# Mutating a nanobody against a DUF86 domain-containing protein

The target was an archaeal DUF86 domain-containing protein: MKRKFRLFLKDILDNGEKIHLFIGSMGYDDFCRDEKTIYAVARCLEIIGESVAYIPEEFRKEHPTVPWSDLKSFRNQVIHKYWNLDLEILWDIIQNYIDPLKEEIGKILDEEE

The starting nanobody, numbered sequentially along its chain, was: QVQLVESGGGLVQAGGSLRLSCAASGIDVKYSSMAWYRQDPGKQRALVARIYTRMPPIYDDSVKGRFTISRDNAKNTVHLQMNSLKPEDTAVYYCNAIDADGTEEYWGQGTQVTVSS

Predicted structure:
């Protein structure tokens, strides 16, 4: 049976890759000075969090190594960005979640051939 | 059947401490994004602290250095240690959870914290 939600898994992976591309070799201080990159990364995180809702609950339960709860909560962080955005927190999300997320979603997509 | 039950609120003098607890059932706090929110009369709930599964907790600027969120996985409980309390910290405090698979967001009933001058 084909998995119709594969496109949303690809969206998560693609936006994780975009974050990596946008940041490049930037350190934290450079990131904080680059308003375009901040907005682009924040949008990527918002899309990642929104995409969770389109992946069936039973599928998510089958893949508990993906931190679905944390991914969903990223949207809350992005929604508040221009009144209370903490760039250190945004940077920490990127540094702690993006590479493991790309790896786990990549494995899932390979298994779904 | 998810339940979040807050406790530990009450009346305290400024400079004092309180420890809020959120006992969870129907979800596993180890794998859940957990938070404390506060609500002032006539306002929307505001984030106080959030504990993620893979990074250090985050805090609202007004409570950094004074409040600490933590989880006790064995008791399936999340705590908010509130030190150096100020009258401005007076509010109803709510436990919040997003379940492990990201499907649902849950709220407790709230616990009143009142800090007198």
């Amino acid at each position: 049976m084909k998995r119709k939600f594969r496109l949303f898994l690809k969206d998560i992976l693609d936006n994780g890759e975009k974050i990596h591309l946008f940041i490049g070799s930037m350190g934290y201080d450079d990131f904080c000075r680059d308003e375009k990159t901040i907005y682009a990364v924040a949008r990527c995180l918002e899309i990642i969090g929104e995409s969770v809702a389109y992946i069936p609950e039973e599928f998510r339960k089958e893949h508990p190594t993906v931190p679905w709860s944390d991914l969903k909560s990223f949207r809350n962080q992005v929604i508040h960005k221009y009144w209370n955005l903490d760039l250190e927190i945004l940077w920490d999300i990127i540094q702690n979640y993006i590479d493991p997320l790309k790896e786990e979603i990549g494995k899932i997509l390979d298994e779904e051939e | 059947q998810v339940q979040l039950v807050e406790s530990g609120g009450g009346l305290v003098q400024a400079g004092g401490s309180l420890r809020l607890s959120c006992a969870a059932s129907g979800i596993d706090v180890k794998y859940s994004s957990m938070a404390w929110y506060r609500q002032d009369p006539g306002k929307q709930r505001a984030l106080v602290a959030r504990i993620y599964t893979r990074m250090p907790p985050i805090y609202d600027d007004s409570v950094k250095g004074r409040f600490t969120i933590s989880r006790d996985n064995a008791k399936n409980t999340v705590h908010l240690q509130m030190n150096s309390l100020k009258p401005e910290d007076t509010a109803v405090y709510y436990c919040n959870a997003i379940d492990a698979d990201g499907t649902e967001e849950y709220w407790g009933q709230g616990t009143q914290v009142t800090v007198s001058s």

All structures and binding outcomes described here were computed, and none was measured experimentally.

## M to L at position 55

The L55 variant showed essentially unchanged predicted binding. In CDR2, M55 had rested against target D92, I93, N96 and Y97. Leucine kept I93 and Y97 and traded the polar pair for F74, apparently an even exchange. The starting sequence remained the template.

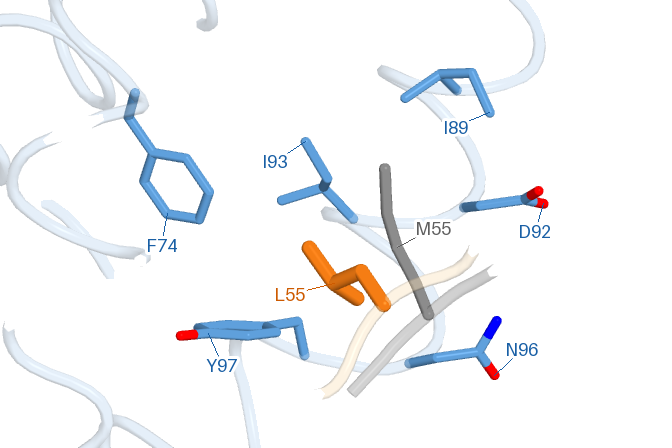
M to L at position 55 near target F74, I93 and Y97, with the old side chain gray, the new one orange and target residues blue. Only one of the repeated predictions is pictured each time, with dashes for its possible hydrogen bonds; the text goes by what most predictions agree on, which may be fewer bonds.

## M to F at position 55

Following this mutation, predicted binding was greatly enhanced. Like leucine, F55 met target F74, I93 and Y97, but it also lay against D70 and made a backbone hydrogen bond to it. Binder Y52 gained contact with target S73 and F74. The broad ring probably filled this largely hydrophobic site better than either aliphatic side chain. This candidate became the template.

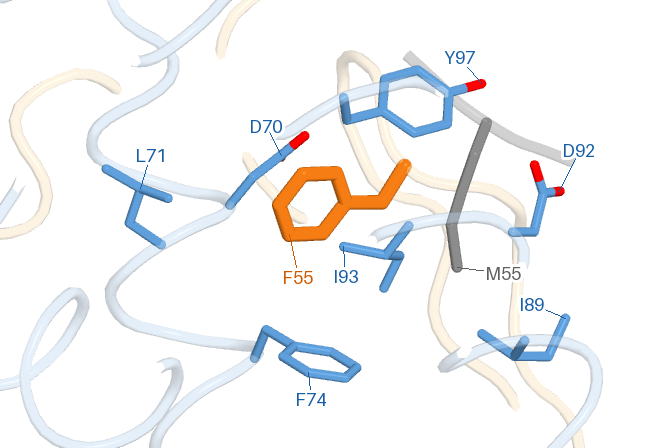
M to F at position 55, among target D70, F74, I93 and Y97.

## R to N at position 54

The outcome of N54 was a large predicted loss of binding. R54 had stretched across target P67 and Y97, hydrogen bonding to the backbone of T65 and, through its own backbone, to D70 and Y97. Asparagine retained only the D70 bond, and was probably too short and polar to cover the two rings. It was not kept.

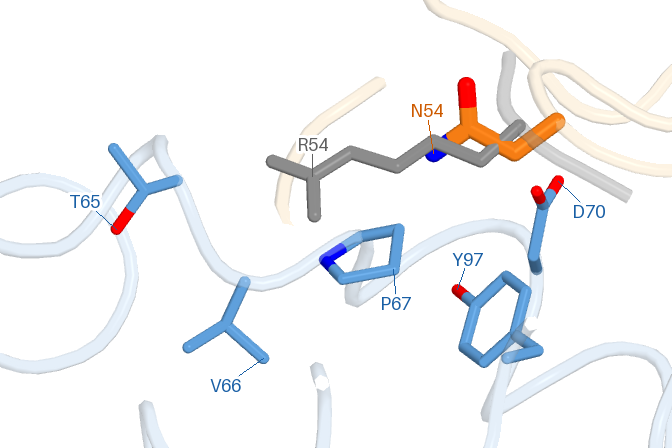
R to N at position 54, beside target T65, P67, D70 and Y97.

## D to T at position 101

The T101 variant showed improved predicted binding. In CDR3, D101 had placed its negative charge near target E57. Threonine preserved the backbone hydrogen bond to target R60 and the contact with K61, and also settled against E57 and R60. Relief of repulsion was a plausible cause, although binder D99 now lay near E57. This became the template.

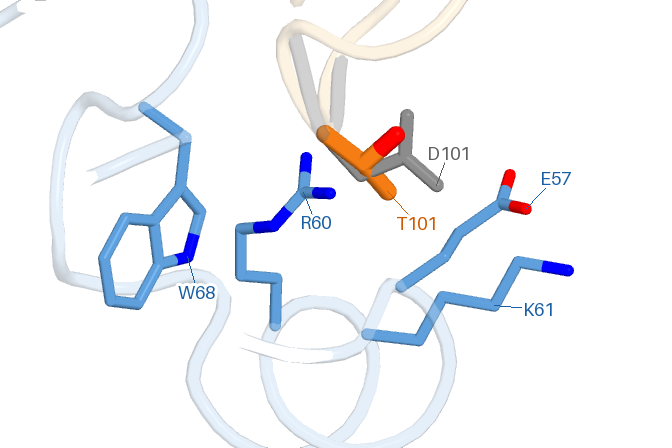
D to T at position 101, with target E57, R60 and K61.

## Y to G at position 52, A to G at 100, T to V at 101

Following these mutations, predicted binding was sharply reduced. Binder Y52 had covered target D70, S73 and F74, whereas glycine only grazed D70. Position 100 stayed peripheral, and V101 reproduced threonine's contacts. Losing the ring was the likeliest cause, though it was not tested alone. The template stood.

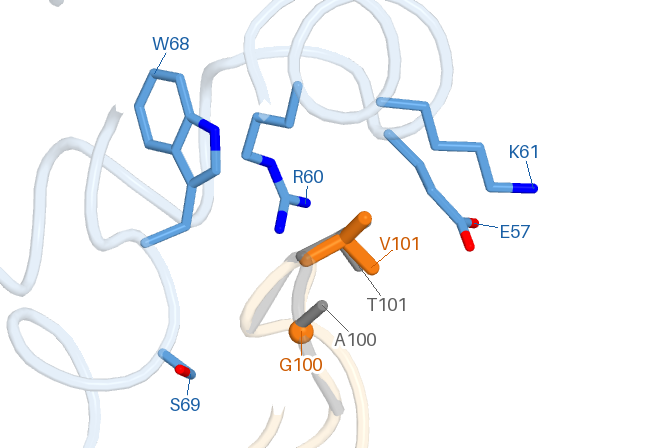
T to V at position 101 and A to G at 100, near target E57, R60, K61 and S69.

## G to P at position 102

The outcome of P102 was a large loss in modelled binding. G102 had sat lightly beside target R60, W68, S69 and K72. Proline reached target A53, but binder R54 came off Y97 and I98 lost its backbone bond to S69. The rigid residue may have reshaped CDR3 and shifted the pose, and glycine was retained.

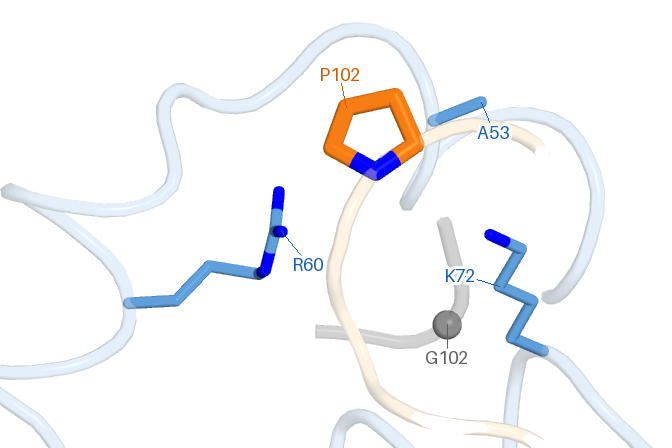
G to P at position 102 near target A53, R60 and K72, with the old binder laid onto the new pose.

## Y to L at position 52, T to P at 53, I to P at 98

This variant showed far weaker predicted binding and was dropped. No reliable pose emerged, so its contacts could not be read. In the template, Y52 covered target F74, while T53 and I98 made backbone hydrogen bonds to target D70 and S69. Proline lacks an amide hydrogen and restricts the backbone, so either substitution could have contributed.

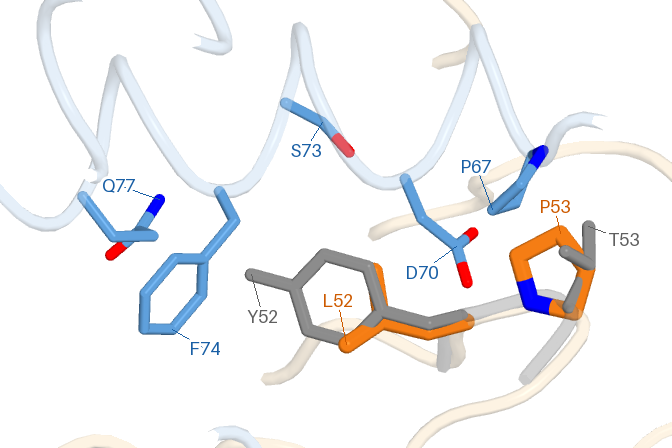
Y to L at position 52 and T to P at 53 near target D70, S73 and F74, with the variant laid onto the earlier design's pose.

## P to Y at position 56, I to T at 98, T to V at 101

With these mutations, predicted binding fell steeply. P56 had nestled against target I89, D92 and Y97; tyrosine engaged only D92, adding a hydrogen bond, and neighbouring R54 left Y97. T98 hydrogen bonded to target S73 where isoleucine had packed, and V101 kept threonine's contacts. The new polar bonds apparently could not offset a disturbed CDR2, and the template stayed.

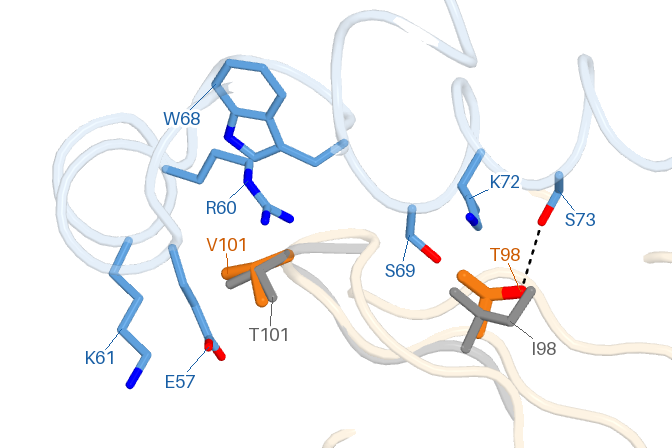
T to V at position 101 and I to T at 98, with target E57, R60, K72 and S73.

## D to W at position 99

The result of W99 was a large predicted loss of binding. It removed the charge near target E57, but tryptophan only brushed S69. The backbone bonds from binder positions 33, 98 and 99 to S69 disappeared, and binder E104 approached E57 instead. The bulky ring may have displaced the loop, and D99 was kept.

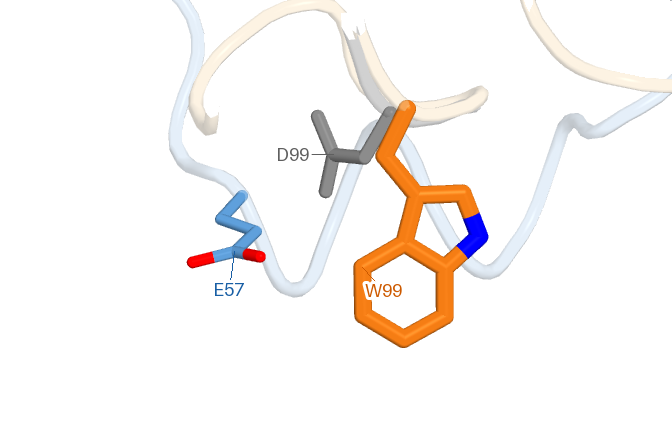
D to W at position 99, near target E57.

## S to W at position 32, S to E at 33, P to F at 56

This candidate showed much poorer predicted binding, with no trustworthy pose, and was discarded. S32 had been marginal, but S33 had hydrogen bonded to target S69 and S73, and P56 had fitted against I89, D92 and Y97. All three replacements were bulkier, so crowding was possible, though none could be singled out.

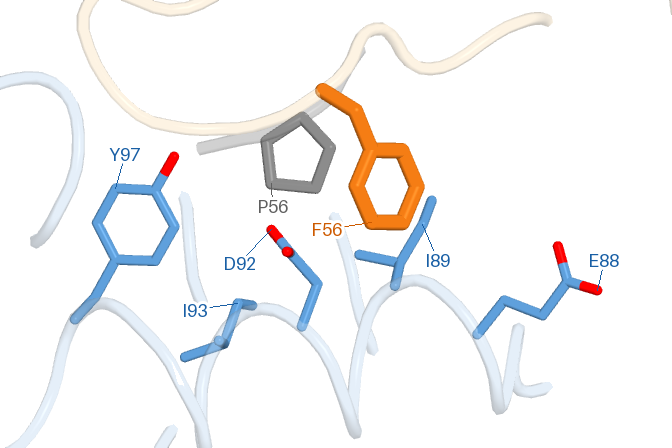
P to F at position 56, near target I89, D92 and Y97.

## G to F at position 102

Following this mutation, modelled binding was greatly reduced. Phenylalanine pressed against target V52, R60 and K72, far more contact than glycine had made, while binder I98 and D99 lost their backbone bonds to S69. Together with the proline result, this suggested that the loop needed glycine's small size or conformational freedom. The template was unchanged.

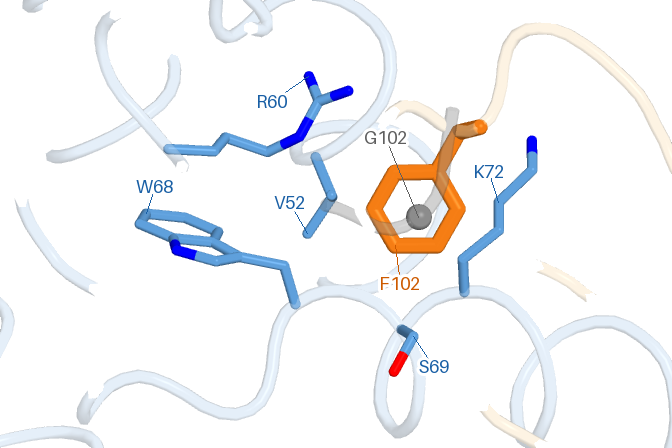
G to F at position 102, among target V52, R60 and K72.

## R to I at position 50, I to V at 98, T to F at 103

The outcome was a predicted loss of binding. R50 had leaned on target S73, which I50 scarcely reached, while V98 touched S69, K72 and S73. F103 stayed against target E57 but had no hydroxyl to preserve threonine's hydrogen bond to R60. The changes at 50 or 103 could each have been responsible, and nothing was carried forward.

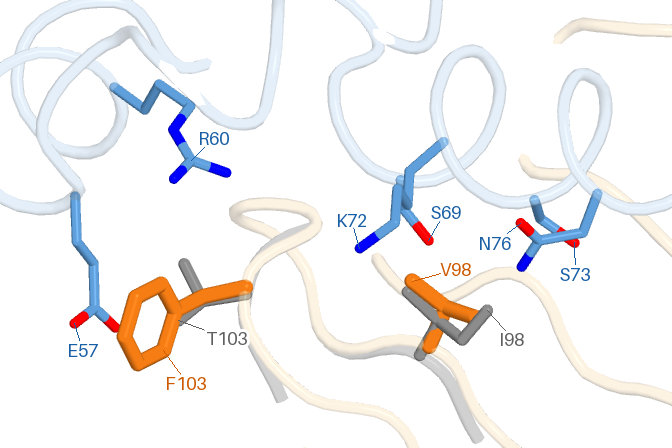
I to V at position 98 and T to F at 103, with target E57, R60, K72 and S73.

## S to I at position 33

The I33 variant showed greatly reduced predicted binding. This CDR1 residue still touched target S69 but lost its hydrogen bonds to S69 and S73, and binder R50 and I98 both came off S73. Despite new hydrogen bonds elsewhere, a branched hydrocarbon seemed ill suited to this close, polar spot. Serine stayed.

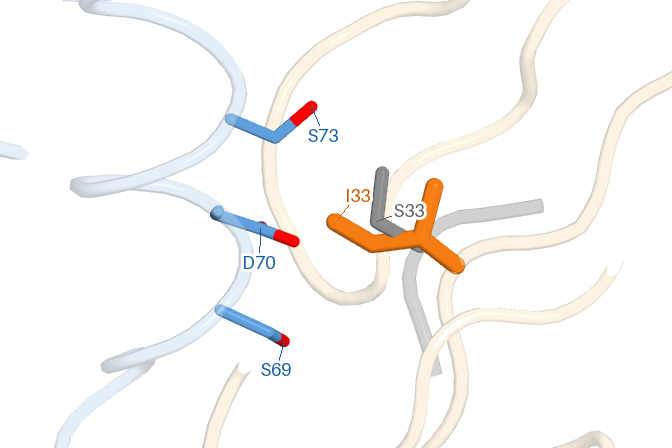
S to I at position 33, beside target S69, D70 and S73.

## S to D at position 32, R to G at 50, T to S at 101

After these mutations, predicted binding was much lower. D32 remained as peripheral as serine, G50 gave up arginine's contact with target S73, and S101 kept its backbone bond to R60 but no longer packed on E57 or R60. Trimming two contacting side chains probably cost too much interface, and the template was retained.

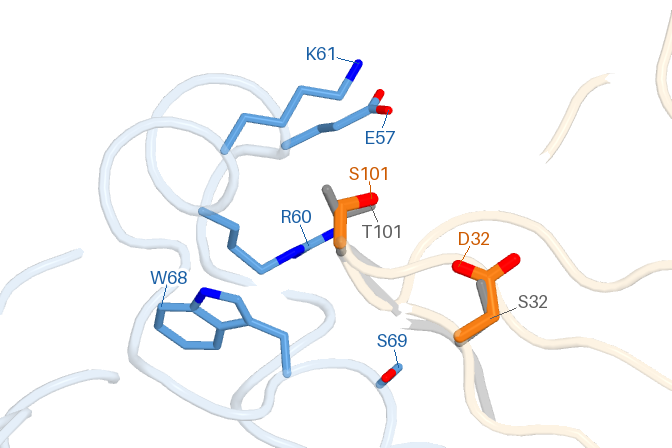
T to S at position 101 and S to D at 32, near target E57, R60, K61 and S69.

## R to Y at position 54

The outcome of Y54 was a loss of predicted binding, milder than with asparagine. Tyrosine preserved the packing on target P67 and Y97 and both backbone hydrogen bonds, losing only arginine's bond to the T65 backbone. The comparison suggested that covering the two rings mattered, although tyrosine was not a full substitute. It was not adopted.

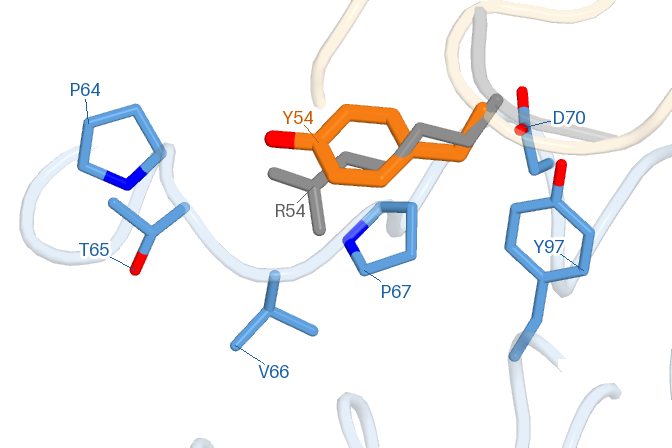
R to Y at position 54, with target T65, P67, D70 and Y97.

## Y to F at position 52, F to L at 55, T to S at 103

This variant showed far weaker predicted binding and was set aside. F52 lost tyrosine's contact with target S73, L55 lost both the packing and the backbone bond at D70, and S103 kept its bond to R60 but left E57. Leucine at 55 had already fared much worse than phenylalanine, so it probably accounted for part of the decline.

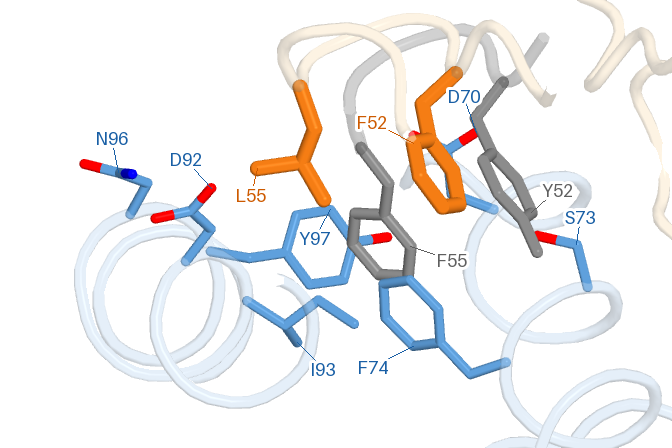
F to L at position 55 and Y to F at 52, among target D70, S73, F74 and Y97.

## Y to T at position 31, T to R at 53, R to L at 54

Following these mutations, predicted binding was enhanced. T31 made a backbone hydrogen bond to target S69, which Y31 had only skimmed. R53 gave up threonine's side-chain bond to D70, kept the backbone one, and reached the backbone of target P64 and V66. L54 lost the T65 bond but still covered P67 and Y97.

No single mutation could be credited. Binder positions 33, 98 and 99 lost their backbone bonds to S69, so losing those bonds alone probably did not explain the earlier declines. This candidate became the template.

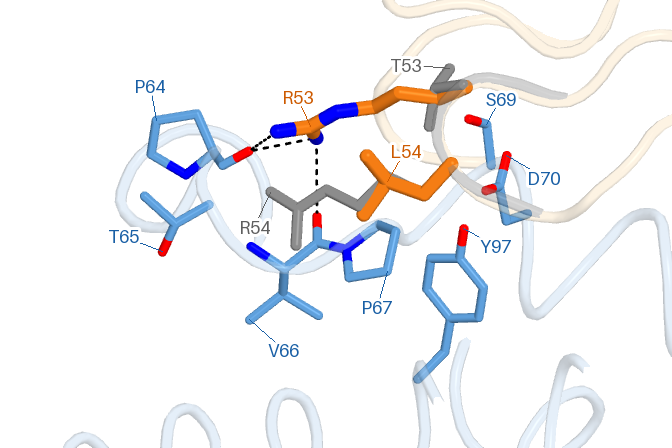
R to L at position 54 and T to R at 53, with target P64, V66, P67, D70 and Y97.

## Y to V at position 52, L to V at 54, T to V at 101

The result was a large predicted loss of binding. Binder V52 touched only target D70, abandoning S73 and F74, while V54 and V101 kept their predecessors' contacts. Loss of the tyrosine ring was again the leading suspect, though every candidate carrying V101 had also declined. The template stood.

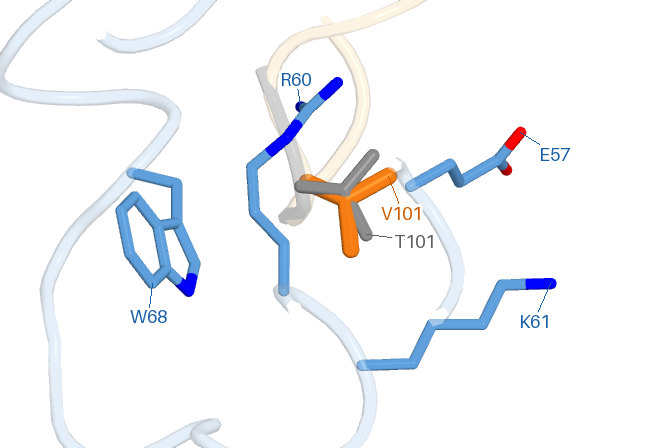
T to V at position 101, near target E57, R60 and K61.

## R to F at position 53

The F53 variant showed about the same predicted binding. Phenylalanine exchanged arginine's hydrogen bonds to target P64 and V66 for packing on P67, and kept the backbone bond to D70. Those side-chain bonds therefore seemed replaceable. R53 stayed in the template.

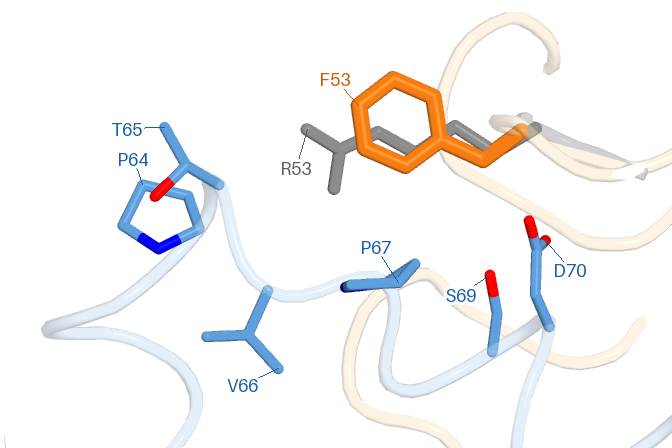
R to F at position 53, beside target P64, V66, P67 and D70.

## The best design and what the target wanted

The best design carried Y to T at position 31, T to R at 53, R to L at 54, M to F at 55 and D to T at 101. It had a confidently modelled interface and was predicted to bind far better than the start.

Its sequence was: QVQLVESGGGLVQAGGSLRLSCAASGIDVKTSSMAWYRQDPGKQRALVARIYRLFPPIYDDSVKGRFTISRDNAKNTVHLQMNSLKPEDTAVYYCNAIDATGTEEYWGQGTQVTVSS

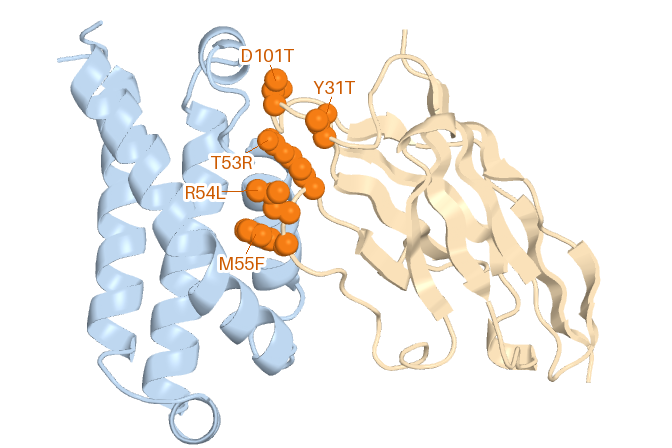
The whole final complex, with the target pale blue, the binder pale orange and the side chains that differ from the start as orange spheres.

The predictions favored an interface centred on CDR2. The clearest preference was for phenylalanine at binder position 55, against target D70, F74, I93 and Y97. Position 54 needed to cover target P67 and Y97, as arginine and leucine did, while position 53 accepted arginine or phenylalanine with its backbone bonded to D70. R50, Y52 and P56 also appeared worth keeping, although they were changed only in combinations.

Around that core, the models favored a small hydroxyl at binder position 33 for target S73, glycine at 102, and neutral threonines at 101 and 103 facing target E57 and R60. They argued against a negative charge at 101, a short polar side chain at 54, new prolines in the contacting loops, and added bulk at 33, 99 or 102.